# An antibody Fv against a bacterial endonuclease

The target was a bacterial endonuclease, or possibly one domain of it.

Target sequence: MEFTKEELTEARRQIASTIHKLRETVKTLEGKERPERYKAQITLAARRIKAFEIAVSLIEDALAEREMGTGRG

Starting Fv, numbered sequentially along each chain: VH: QVQLVQSGAEVKKPGSSVKVSCKASGYIFSSPNISWVRQAPGQGLEWMGRIFRSLGTINYAQKFQGRVTITADKSTSTAYMELSSLRSEDTAVYYCARGNHGDSSLYSLYYWGQGTTVTVSS VL: QSVLTQPPSASGTPGQRVTISCSGSSSIIGRYDINWYQQLPGTAPKLLIYDNNERPRGVPDRFSGSKSGTSASLAISGLQSEDEADYYCAATDVVMGINVFGGGIKLTVL

Modelled complex:
């Protein structure tokens, strides 16, 4: 795999921004008078937040492995 | 194998603060994703909060909002939990814990520290 | 107490299958993943089940998890004396980034 540190860092930043927007969307929907109307949207957003957090964790692991295994030996 | 090693037992007076440390070792992740859980004598587990430093997020249980501060130092792979305005009800074992995406999800607590006993007495 | 409710105790005999329950609202149980923890006396908790029904490495397949509606369950088949412990369910609110533990249930093996 030949992704650069810069590419991984930018991917993490973009995913983090998307997670933030998803959270704000859910807070807005849950603050409406009848939030049960938005149950499907809220459920989908929660699933996406979880998936993106997994992706960020994998990116973090890849960055950490580069610091330990590449250029330290 | 990841290990979480916590600081030693503390005896504190009401009104003071305590800061418990949790050092991750064995396999180094770029940023510690640490949760804090406490257990008063004879009582159940109580989640206090977590830090997910790589996302820049820190979340606290509502009960502890305003009294708990969770921080992390990536350079030492150490997380900290500070609880202020201590009361006798804060007497408990305090655990740090984290997930592992290989064997669990980020929110499930796979790795646990040994616990830190904090006793609050006058 | 907790938004996740567990009975305070349960019991079984060696070899029996027992089921430990965890109840909550459909907004918690139905939408978010449930984890289960075992706590032996004097020790830190141990993750038994994550994401409703997944077992971490080293957990025997006689432990299984499931959920439906407002309830989650941990089943233990082939009960052994060493299974005597406290068991906690936990749910994650992924949107708010918080966890909630149930009150715990003491399992006695007779």
């Amino acid at each position: 795999m030949e992704f650069t540190k810069e590419e991984l860092t930018e991917a993490r930043r973009q995913i983090a921004s998307t997670i933030h927007k998803l959270r704000e969307t859910v807070k807005t929907l849950e603050g409406k008078e009848r939030p049960e109307r938005y149950k499907a949207q809220i459920t989908l957003a929660a699933r996406r937040i979880k998936a993106f957090e997994i992706a960020v964790s994998l990116i973090e692991d890849a960055l950490a492995e580069r610091e330990m295994g590449t250029g330290r030996g | 194998q990841v290990q979480l090693v916590q600081s030693g037992a503390e005896v504190k007076k009401p009104g003071s603060s305590v800061k418990v440390s949790c050092k991750a070792s064995g396999y180094i992740f770029s940023s510690p994703n640490i949760s804090w859980v406490r257990q008063a004598p004879g009582q159940g587990l109580e989640w206090m909060g977590r830090i997910f430093r790589s996302l820049g997020t820190i979340n606290y249980a509502q009960k502890f909002q305003g009294r708990v501060t969770i921080t992390a130092d990536k350079s030492t792979s150490t997380a900290y939990m500070e609880l202020s305005s201590l009361r006798s009800e804060d007497t408990a074992v305090y655990y740090c814990a984290r997930g592992n995406h290989g064997d669990s999800s980020l929110y499930s607590l796979y790795y646990w520290g040994q616990g830190t006993t904090v006793t609050v007495s006058s | 107490q907790s938004v996740l409710t567990q009975p305070p105790s349960a019991s079984g005999t060696p070899g029996q299958r027992v089921t430990i329950s965890c109840s909550g609202s459909s907004s918690i149980i139905g939408r978010y993943d449930i984890n289960w923890y075992q706590q032996l006396p004097g020790t830190a908790p141990k993750l038994l089940i994550y994401d409703n029904n997944e077992r971490p490495r080293g957990v025997p397949d006689r432990f299984s998890g499931s959920k439906s509606g407002t309830s989650a369950s941990l089943a233990i088949s082939g009960l052994q004396s060493e299974d005597e412990a406290d068991y906690y369910c936990a749910a994650t609110d992924v949107v708010m980034g918080i966890n909630v533990f149930g009150g715990g249930i003491k399992l006695t093996v007779l």

Every structure and outcome described here was computed, and none was confirmed by experiment.

## VL CDR3 and VH CDR1

The first trial changed VL valine 95 to glutamine, which weakened the predicted association relative to the starting design. The valine had rested against target Val26 and Ala46 while its backbone formed a hydrogen bond with target Arg23. The glutamine variant could not be placed reliably on the target, so its contacts were unknown. A longer, polar side chain may have been ill suited to that nonpolar patch. The starting design remained the current lead.

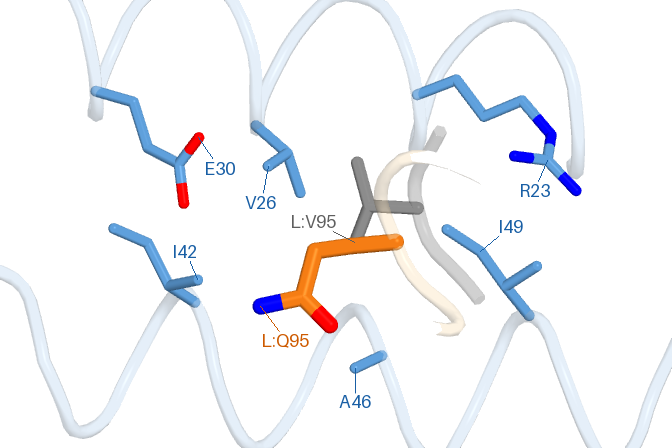
VL valine 95 to glutamine, with the old side chain in gray, the new one in orange, and target residues including Arg23, Val26 and Ala46 in blue. In every panel, a dashed line is a polar contact in that particular model; only those that persist from model to model count as bonds in the text.

In the second trial, the VH serine 31 to proline mutant was expected to bind about as well as the current lead. The serine had only grazed target Glu60, and the proline made no lasting contact. Little seemed to be at stake here in this design, and the serine was retained.

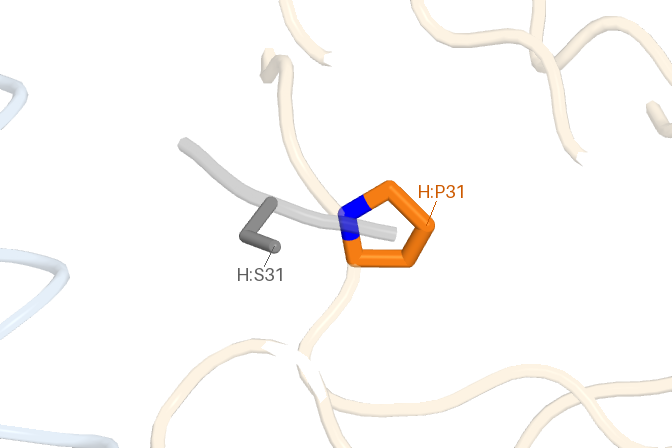
VH serine 31 to proline, with the old binder laid onto the new pose and no target residue near enough to draw.

The third trial, VL methionine 96 to arginine, raised affinity in silico. The methionine had lain against target Lys27, whereas the arginine formed a salt bridge with target Glu30. VL Arg31 gave up its own bridge to that glutamate and hydrogen-bonded to target Thr43, while VH Phe52 gained contact with target Val56. The glutamate had thus changed partners, which suggested that VL position 96 was the better place from which to offer it a positive charge. This variant became the current lead.

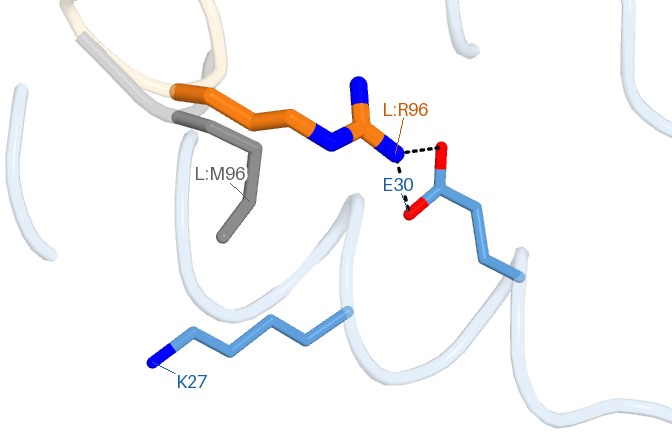
VL methionine 96 to arginine, beside target Lys27 and Glu30.

## Around target Arg23, Glu30 and Ile42

The fourth trial combined VH threonine 57 to aspartate with VL arginine 31 to leucine, and by prediction the pair probably bound better than the current lead. The threonine had scarcely reached target Arg23. The aspartate formed a salt bridge with it, although this also put a negative charge near target Glu53. The leucine kept the arginine's packing against target Ile42, Thr43 and Ala46 but lacked its hydrogen bond to Thr43.

Among the changes elsewhere, VH His101 gained a hydrogen bond to target Ser57, and VH Arg50 lost a salt bridge to target Glu53. Either the new charge pair or a nonpolar side chain on a largely nonpolar patch could have helped, and this trial alone could not separate them. Both substitutions were carried forward.

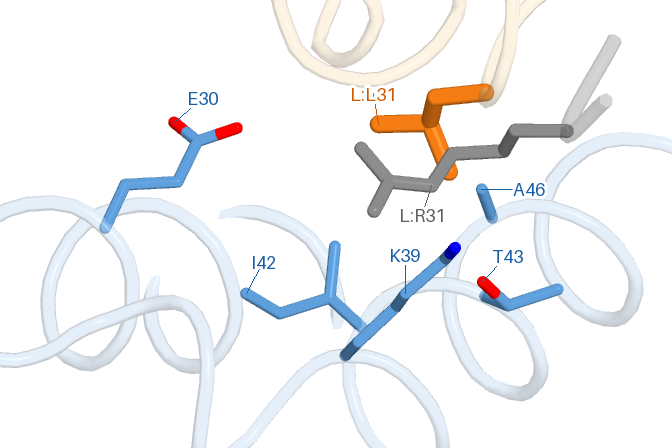
VL arginine 31 to leucine, with target residues including Ile42, Thr43 and Ala46.

For the fifth trial, VL arginine 96 to tyrosine, modelling indicated severely impaired binding. The tyrosine leaned on target Lys27 and hydrogen-bonded to target Glu30, but the salt bridge was gone, and VL Val95 lost its contact with that lysine. A neutral hydrogen bond was apparently a poor replacement for a charge pair, and the arginine stayed.

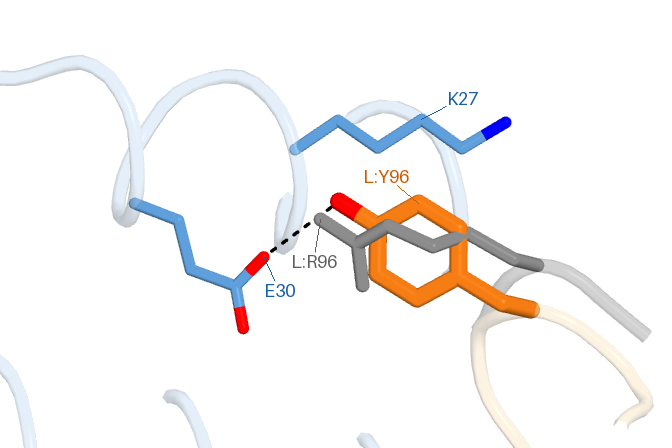
VL arginine 96 to tyrosine, beside target Lys27 and Glu30.

As a result of VL glycine 97 to glutamine, the sixth trial, predicted affinity increased. Having no side chain, the glycine had made only glancing contact with target Arg23. The glutamine lay along that arginine and hydrogen-bonded to it, a role that suits an amide able to accept a bond from a guanidinium group. VL Val95 also came against target Arg23, and VH Ser31 gained a hydrogen bond to target Glu60, although VH Leu55 left target Glu53. Fuller engagement of the arginine plausibly explained the gain, and the variant became the current lead.

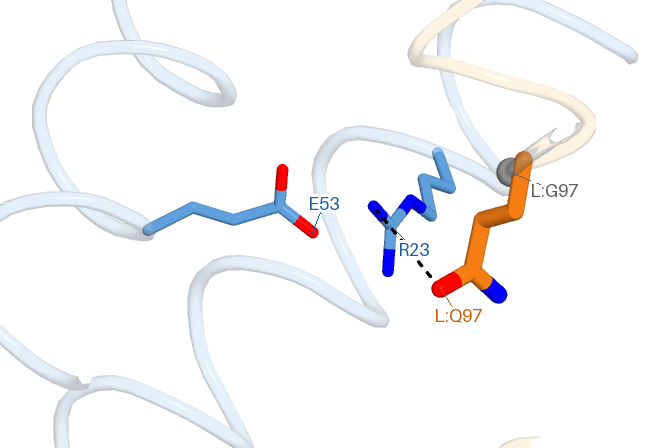
VL glycine 97 to glutamine, with target Arg23 and Glu53.

The seventh trial paired VH arginine 53 to lysine with VL valine 95 to alanine, and it greatly weakened the modelled association relative to the current lead. VH Arg53 had packed against target Val56 and Glu60 despite lying near the like charge of target Arg23, but the lysine found no stable partner. The alanine kept the valine's contacts with target Val26 and Lys27 and lost that with Arg23.

Other VH contacts were rearranged, with VH Ser30 gaining a hydrogen bond to target Asp61 and VH Ser31 losing its bond to target Glu60. Reduced packing at either substituted site could have been responsible, and neither substitution was kept.

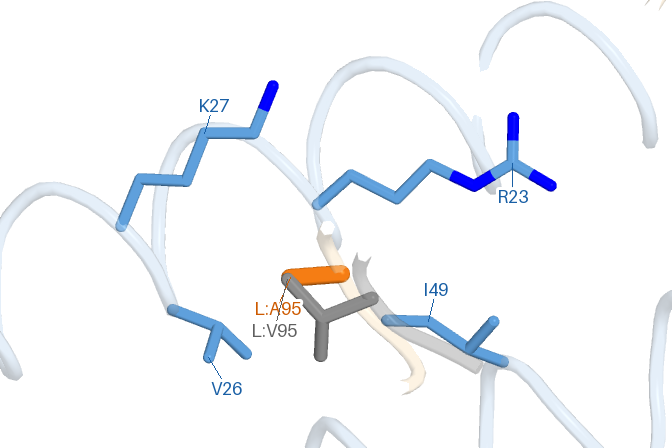
VL valine 95 to alanine, with target Arg23, Val26, Lys27 and Ile49.

## The CDR3 loops and VL CDR1

In the eighth trial, the VH histidine 101 to asparagine mutant was predicted to bind much as the current lead did. The histidine had hydrogen-bonded to target Ser57 and Asp61 and rested on target Leu58. The smaller asparagine merely brushed the serine and aspartate, and VH Tyr107 lost a hydrogen bond to target Arg23. The contacts did not explain why these losses cost so little. The histidine was retained.

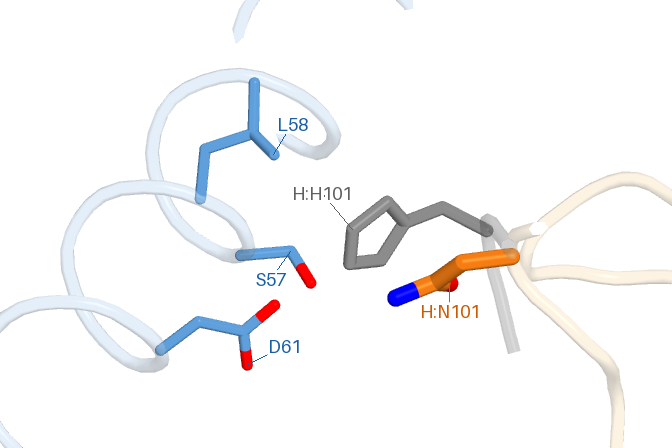
VH histidine 101 to asparagine, with target Ser57, Leu58 and Asp61.

The ninth trial, VL valine 95 to arginine, sharply lowered affinity in silico. The valine had been nestled against target Arg23, Val26 and Lys27, and the variant gave no trustworthy binding pose. A long cation might have crowded this site or been repelled by its basic residues, but no dependable contacts were available to confirm either idea. The valine stayed.

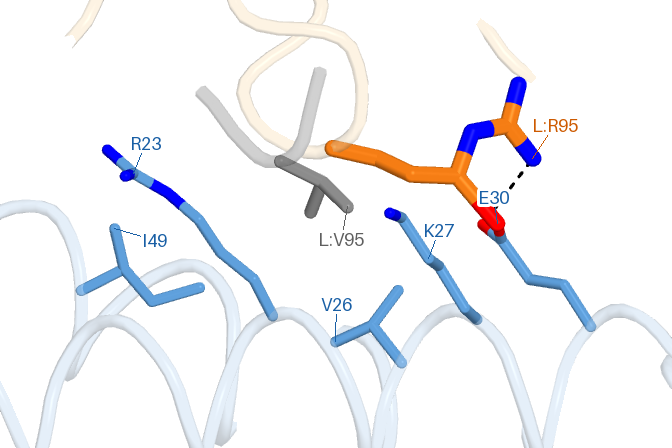
VL valine 95 to arginine, with target residues including Arg23, Val26 and Lys27.

The tenth trial changed VL aspartate 33 to glycine, and by prediction the variant probably bound far worse than the current lead. The aspartate had formed a salt bridge with target Lys50, whereas the glycine held no contact. VH Tyr107 also lost its hydrogen bond to target Arg23, while VH Leu55 regained target Glu53. Although VL Asp51 also paired with the target lysine, it seemed insufficient by itself, and the substitution was discarded.

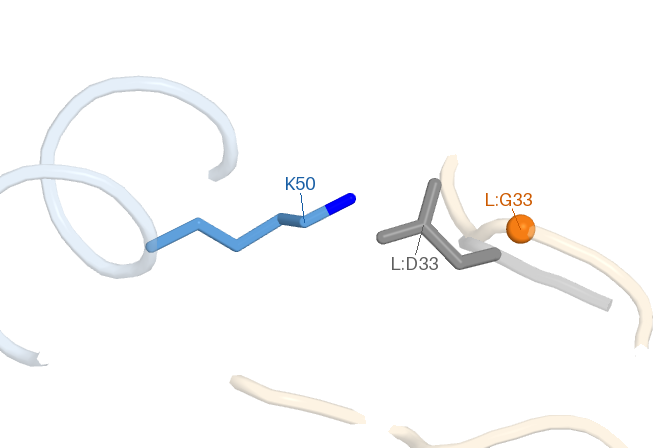
VL aspartate 33 to glycine, beside target Lys50.

For the eleventh trial, VL arginine 96 to glutamate, the computed result was greatly impaired binding. The salt bridge with target Glu30 gave way to neighbouring negative charges. In addition, VL Leu31 lost contact with target Ala46, and VH His101 lost its bond to target Ser57. Exchanging attraction for repulsion was the likely cause, consistent with the advantage of arginine over methionine and tyrosine here. The current lead was unchanged.

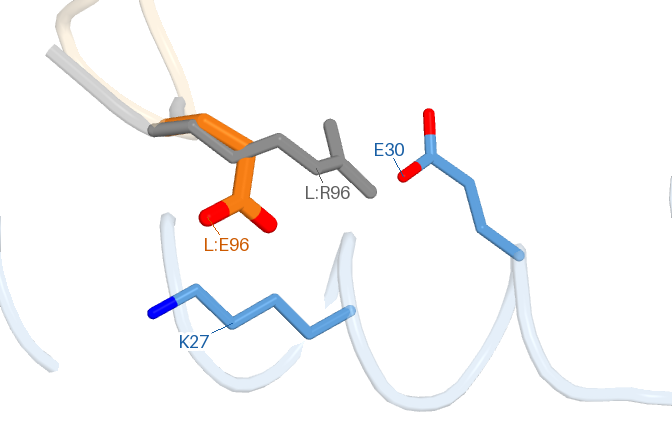
VL arginine 96 to glutamate, beside target Lys27 and Glu30.

With VL tyrosine 32 to isoleucine, the twelfth trial, predicted affinity fell steeply. The tyrosine had only skimmed target Glu30 and Ala46, and the isoleucine actually packed against the latter. However, the Fv shifted on the target. VH Tyr107 gained contact with target Lys50, but VH Ile28 left target Ala64 and Met68, and VH His101 lost its bond to target Ser57. The aromatic ring may therefore have helped set the binding orientation despite touching the target so lightly. The tyrosine was kept.

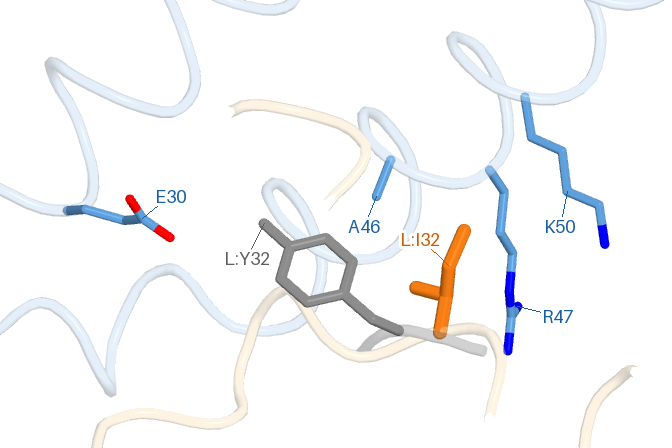
VL tyrosine 32 to isoleucine, with target Glu30, Ala46, Arg47 and Lys50.

The thirteenth trial returned VL leucine 31 to arginine, which weakened the predicted association relative to the current lead. The leucine had covered target Ile42, Thr43 and Ala46. The arginine formed a salt bridge with target Glu30 but packed only against the isoleucine, and VH Ile28 lost contact with target Ala64.

This reversion isolated one substitution from the fourth trial and supported a contribution from the leucine itself. With VL Arg96 already available to the glutamate, covering the patch was apparently worth more than another charge pair. The leucine remained.

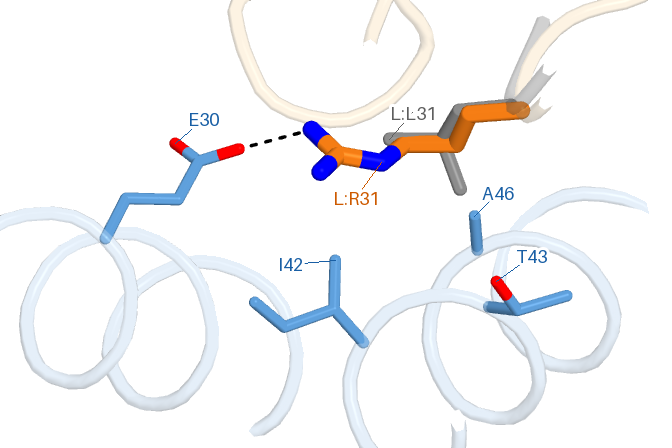
VL leucine 31 to arginine, with target Glu30, Ile42, Thr43 and Ala46.

## Along the target helices from Arg23 to Asp61

In the fourteenth trial, the VL valine 95 to tyrosine mutant was expected to bind far less avidly than the current lead. The tyrosine still touched target Val26 and Lys27 but no longer Arg23. Across the interface, VH His101 lost its hold on target Ser57, Leu58 and Asp61. Since replacing that histidine had cost little, these losses were perhaps a symptom of a bulky ring disturbing the overall fit. The valine was retained.

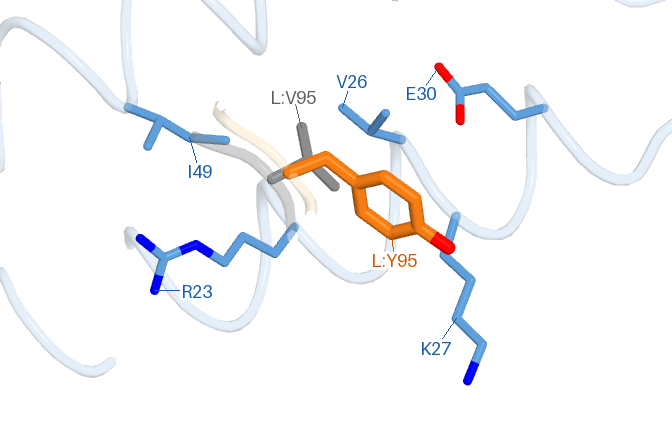
VL valine 95 to tyrosine, with target residues including Arg23, Val26 and Lys27.

The fifteenth trial joined VL leucine 31 to glutamine with VL arginine 96 to lysine, and together they lowered affinity greatly in silico. The glutamine kept contact with target Ile42 and hydrogen-bonded to the side chain and backbone of target Thr43, but no longer covered Ala46. The lysine, though still positive, hardly reached target Glu30. VH Ile28 also left target Ala64, and VH His101 lost its bond to target Asp61.

Arginine's longer reach and broad guanidinium group may have been needed for the salt bridge, but the loss of leucine packing could also have mattered. Neither substitution was adopted.

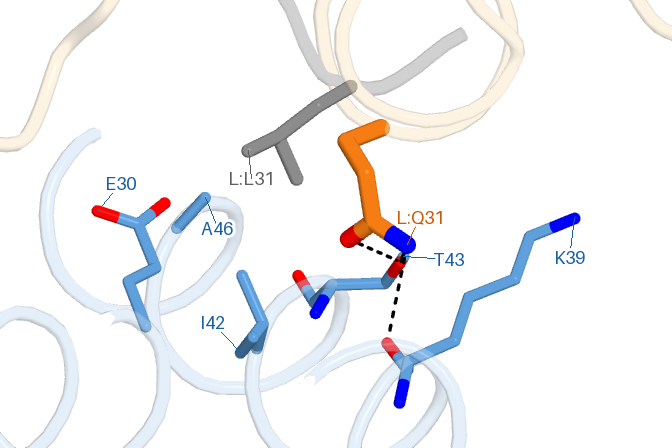
VL leucine 31 to glutamine, with target residues including Ile42, Thr43 and Ala46.

The sixteenth trial combined VH arginine 53 to alanine with VL glutamine 97 to threonine, and as modelled the pair probably bound far worse than the current lead. The alanine lost the arginine's packing against target Val56 and Glu60. The threonine, shorter than glutamine, made only slight contact with target Arg23 and no hydrogen bond. VH Arg50 now lay near that like charge, and VH Ser31 lost its bond to target Glu60, although VH Leu55 gained packing. Both substitutions removed contacts, so neither could be singled out, and both were dropped.

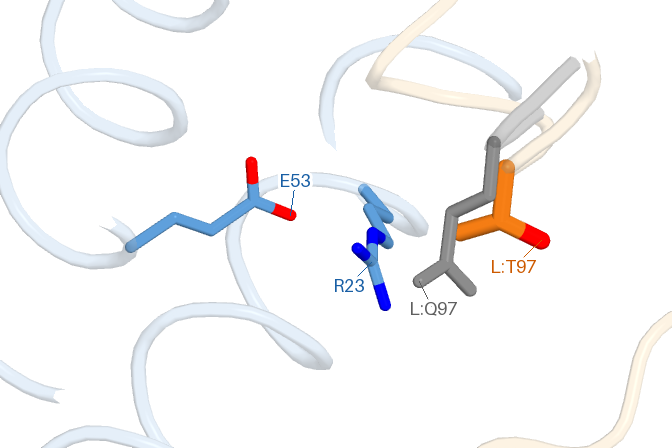
VL glutamine 97 to threonine, with target Arg23 and Glu53.

For the seventeenth trial, VH histidine 101 to arginine, modelling indicated essentially unaltered binding. A salt bridge with target Asp61 replaced the histidine's hydrogen bonds and its packing against target Leu58, while VH Tyr107 lost its bond to target Arg23. Taken with the asparagine result, this suggested a position tolerant of quite different polar side chains. The current lead stood.

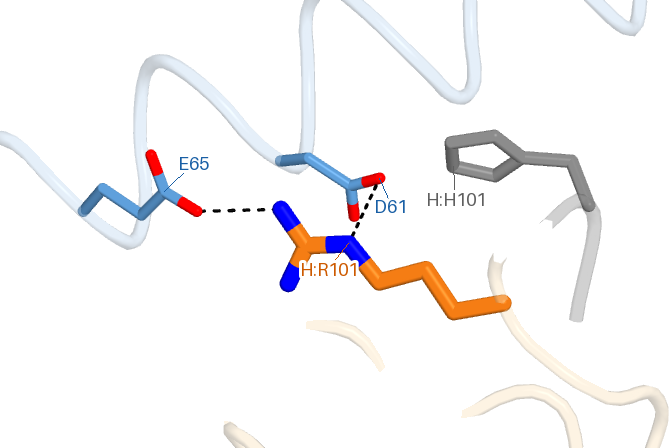
VH histidine 101 to arginine near target Asp61 and Glu65, with the old binder laid onto the new pose.

## The interface as a whole

The best design came from the sixth trial and carried VH Asp57 with VL Leu31, Arg96 and Gln97. It was predicted to bind far better than the starting Fv, through a confidently modelled interface.

Final design: VH: QVQLVQSGAEVKKPGSSVKVSCKASGYIFSSPNISWVRQAPGQGLEWMGRIFRSLGDINYAQKFQGRVTITADKSTSTAYMELSSLRSEDTAVYYCARGNHGDSSLYSLYYWGQGTTVTVSS VL: QSVLTQPPSASGTPGQRVTISCSGSSSIIGLYDINWYQQLPGTAPKLLIYDNNERPRGVPDRFSGSKSGTSASLAISGLQSEDEADYYCAATDVVRQINVFGGGIKLTVL

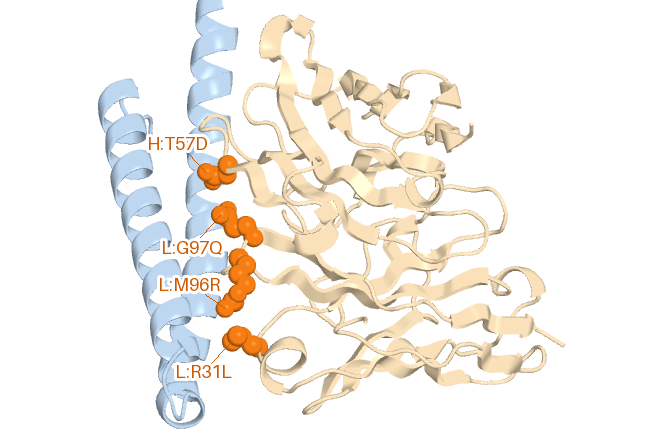
The final complex, with the target in pale blue, the binder in pale orange and the side chains that differ from the start as orange spheres.

The predictions favored a binder whose VL loops matched the target's charged residues: arginine at VL 96 for target Glu30, aspartate at VL 33 alongside VL Asp51 for target Lys50, and glutamine at VL 97 for target Arg23. They also favored well-fitted nonpolar side chains, with leucine at VL 31 over target Ile42, Thr43 and Ala46, and valine at VL 95 against target Arg23, Val26 and Lys27. VL Tyr32 was worth preserving despite its sparse contacts.

In VH, Arg53 and Asp57 belonged to the favored design, but neither was tested alone. VH Ile28, Leu106 and Tyr107 supplied packing that was never varied, and VH position 101 accepted histidine, asparagine or arginine. The predictions argued against long polar or bulky residues at VL 95, removing or reversing the charge at VL 96, stripping the carboxylate from VL 33, and trading the packing at VL 31 for an extra salt bridge.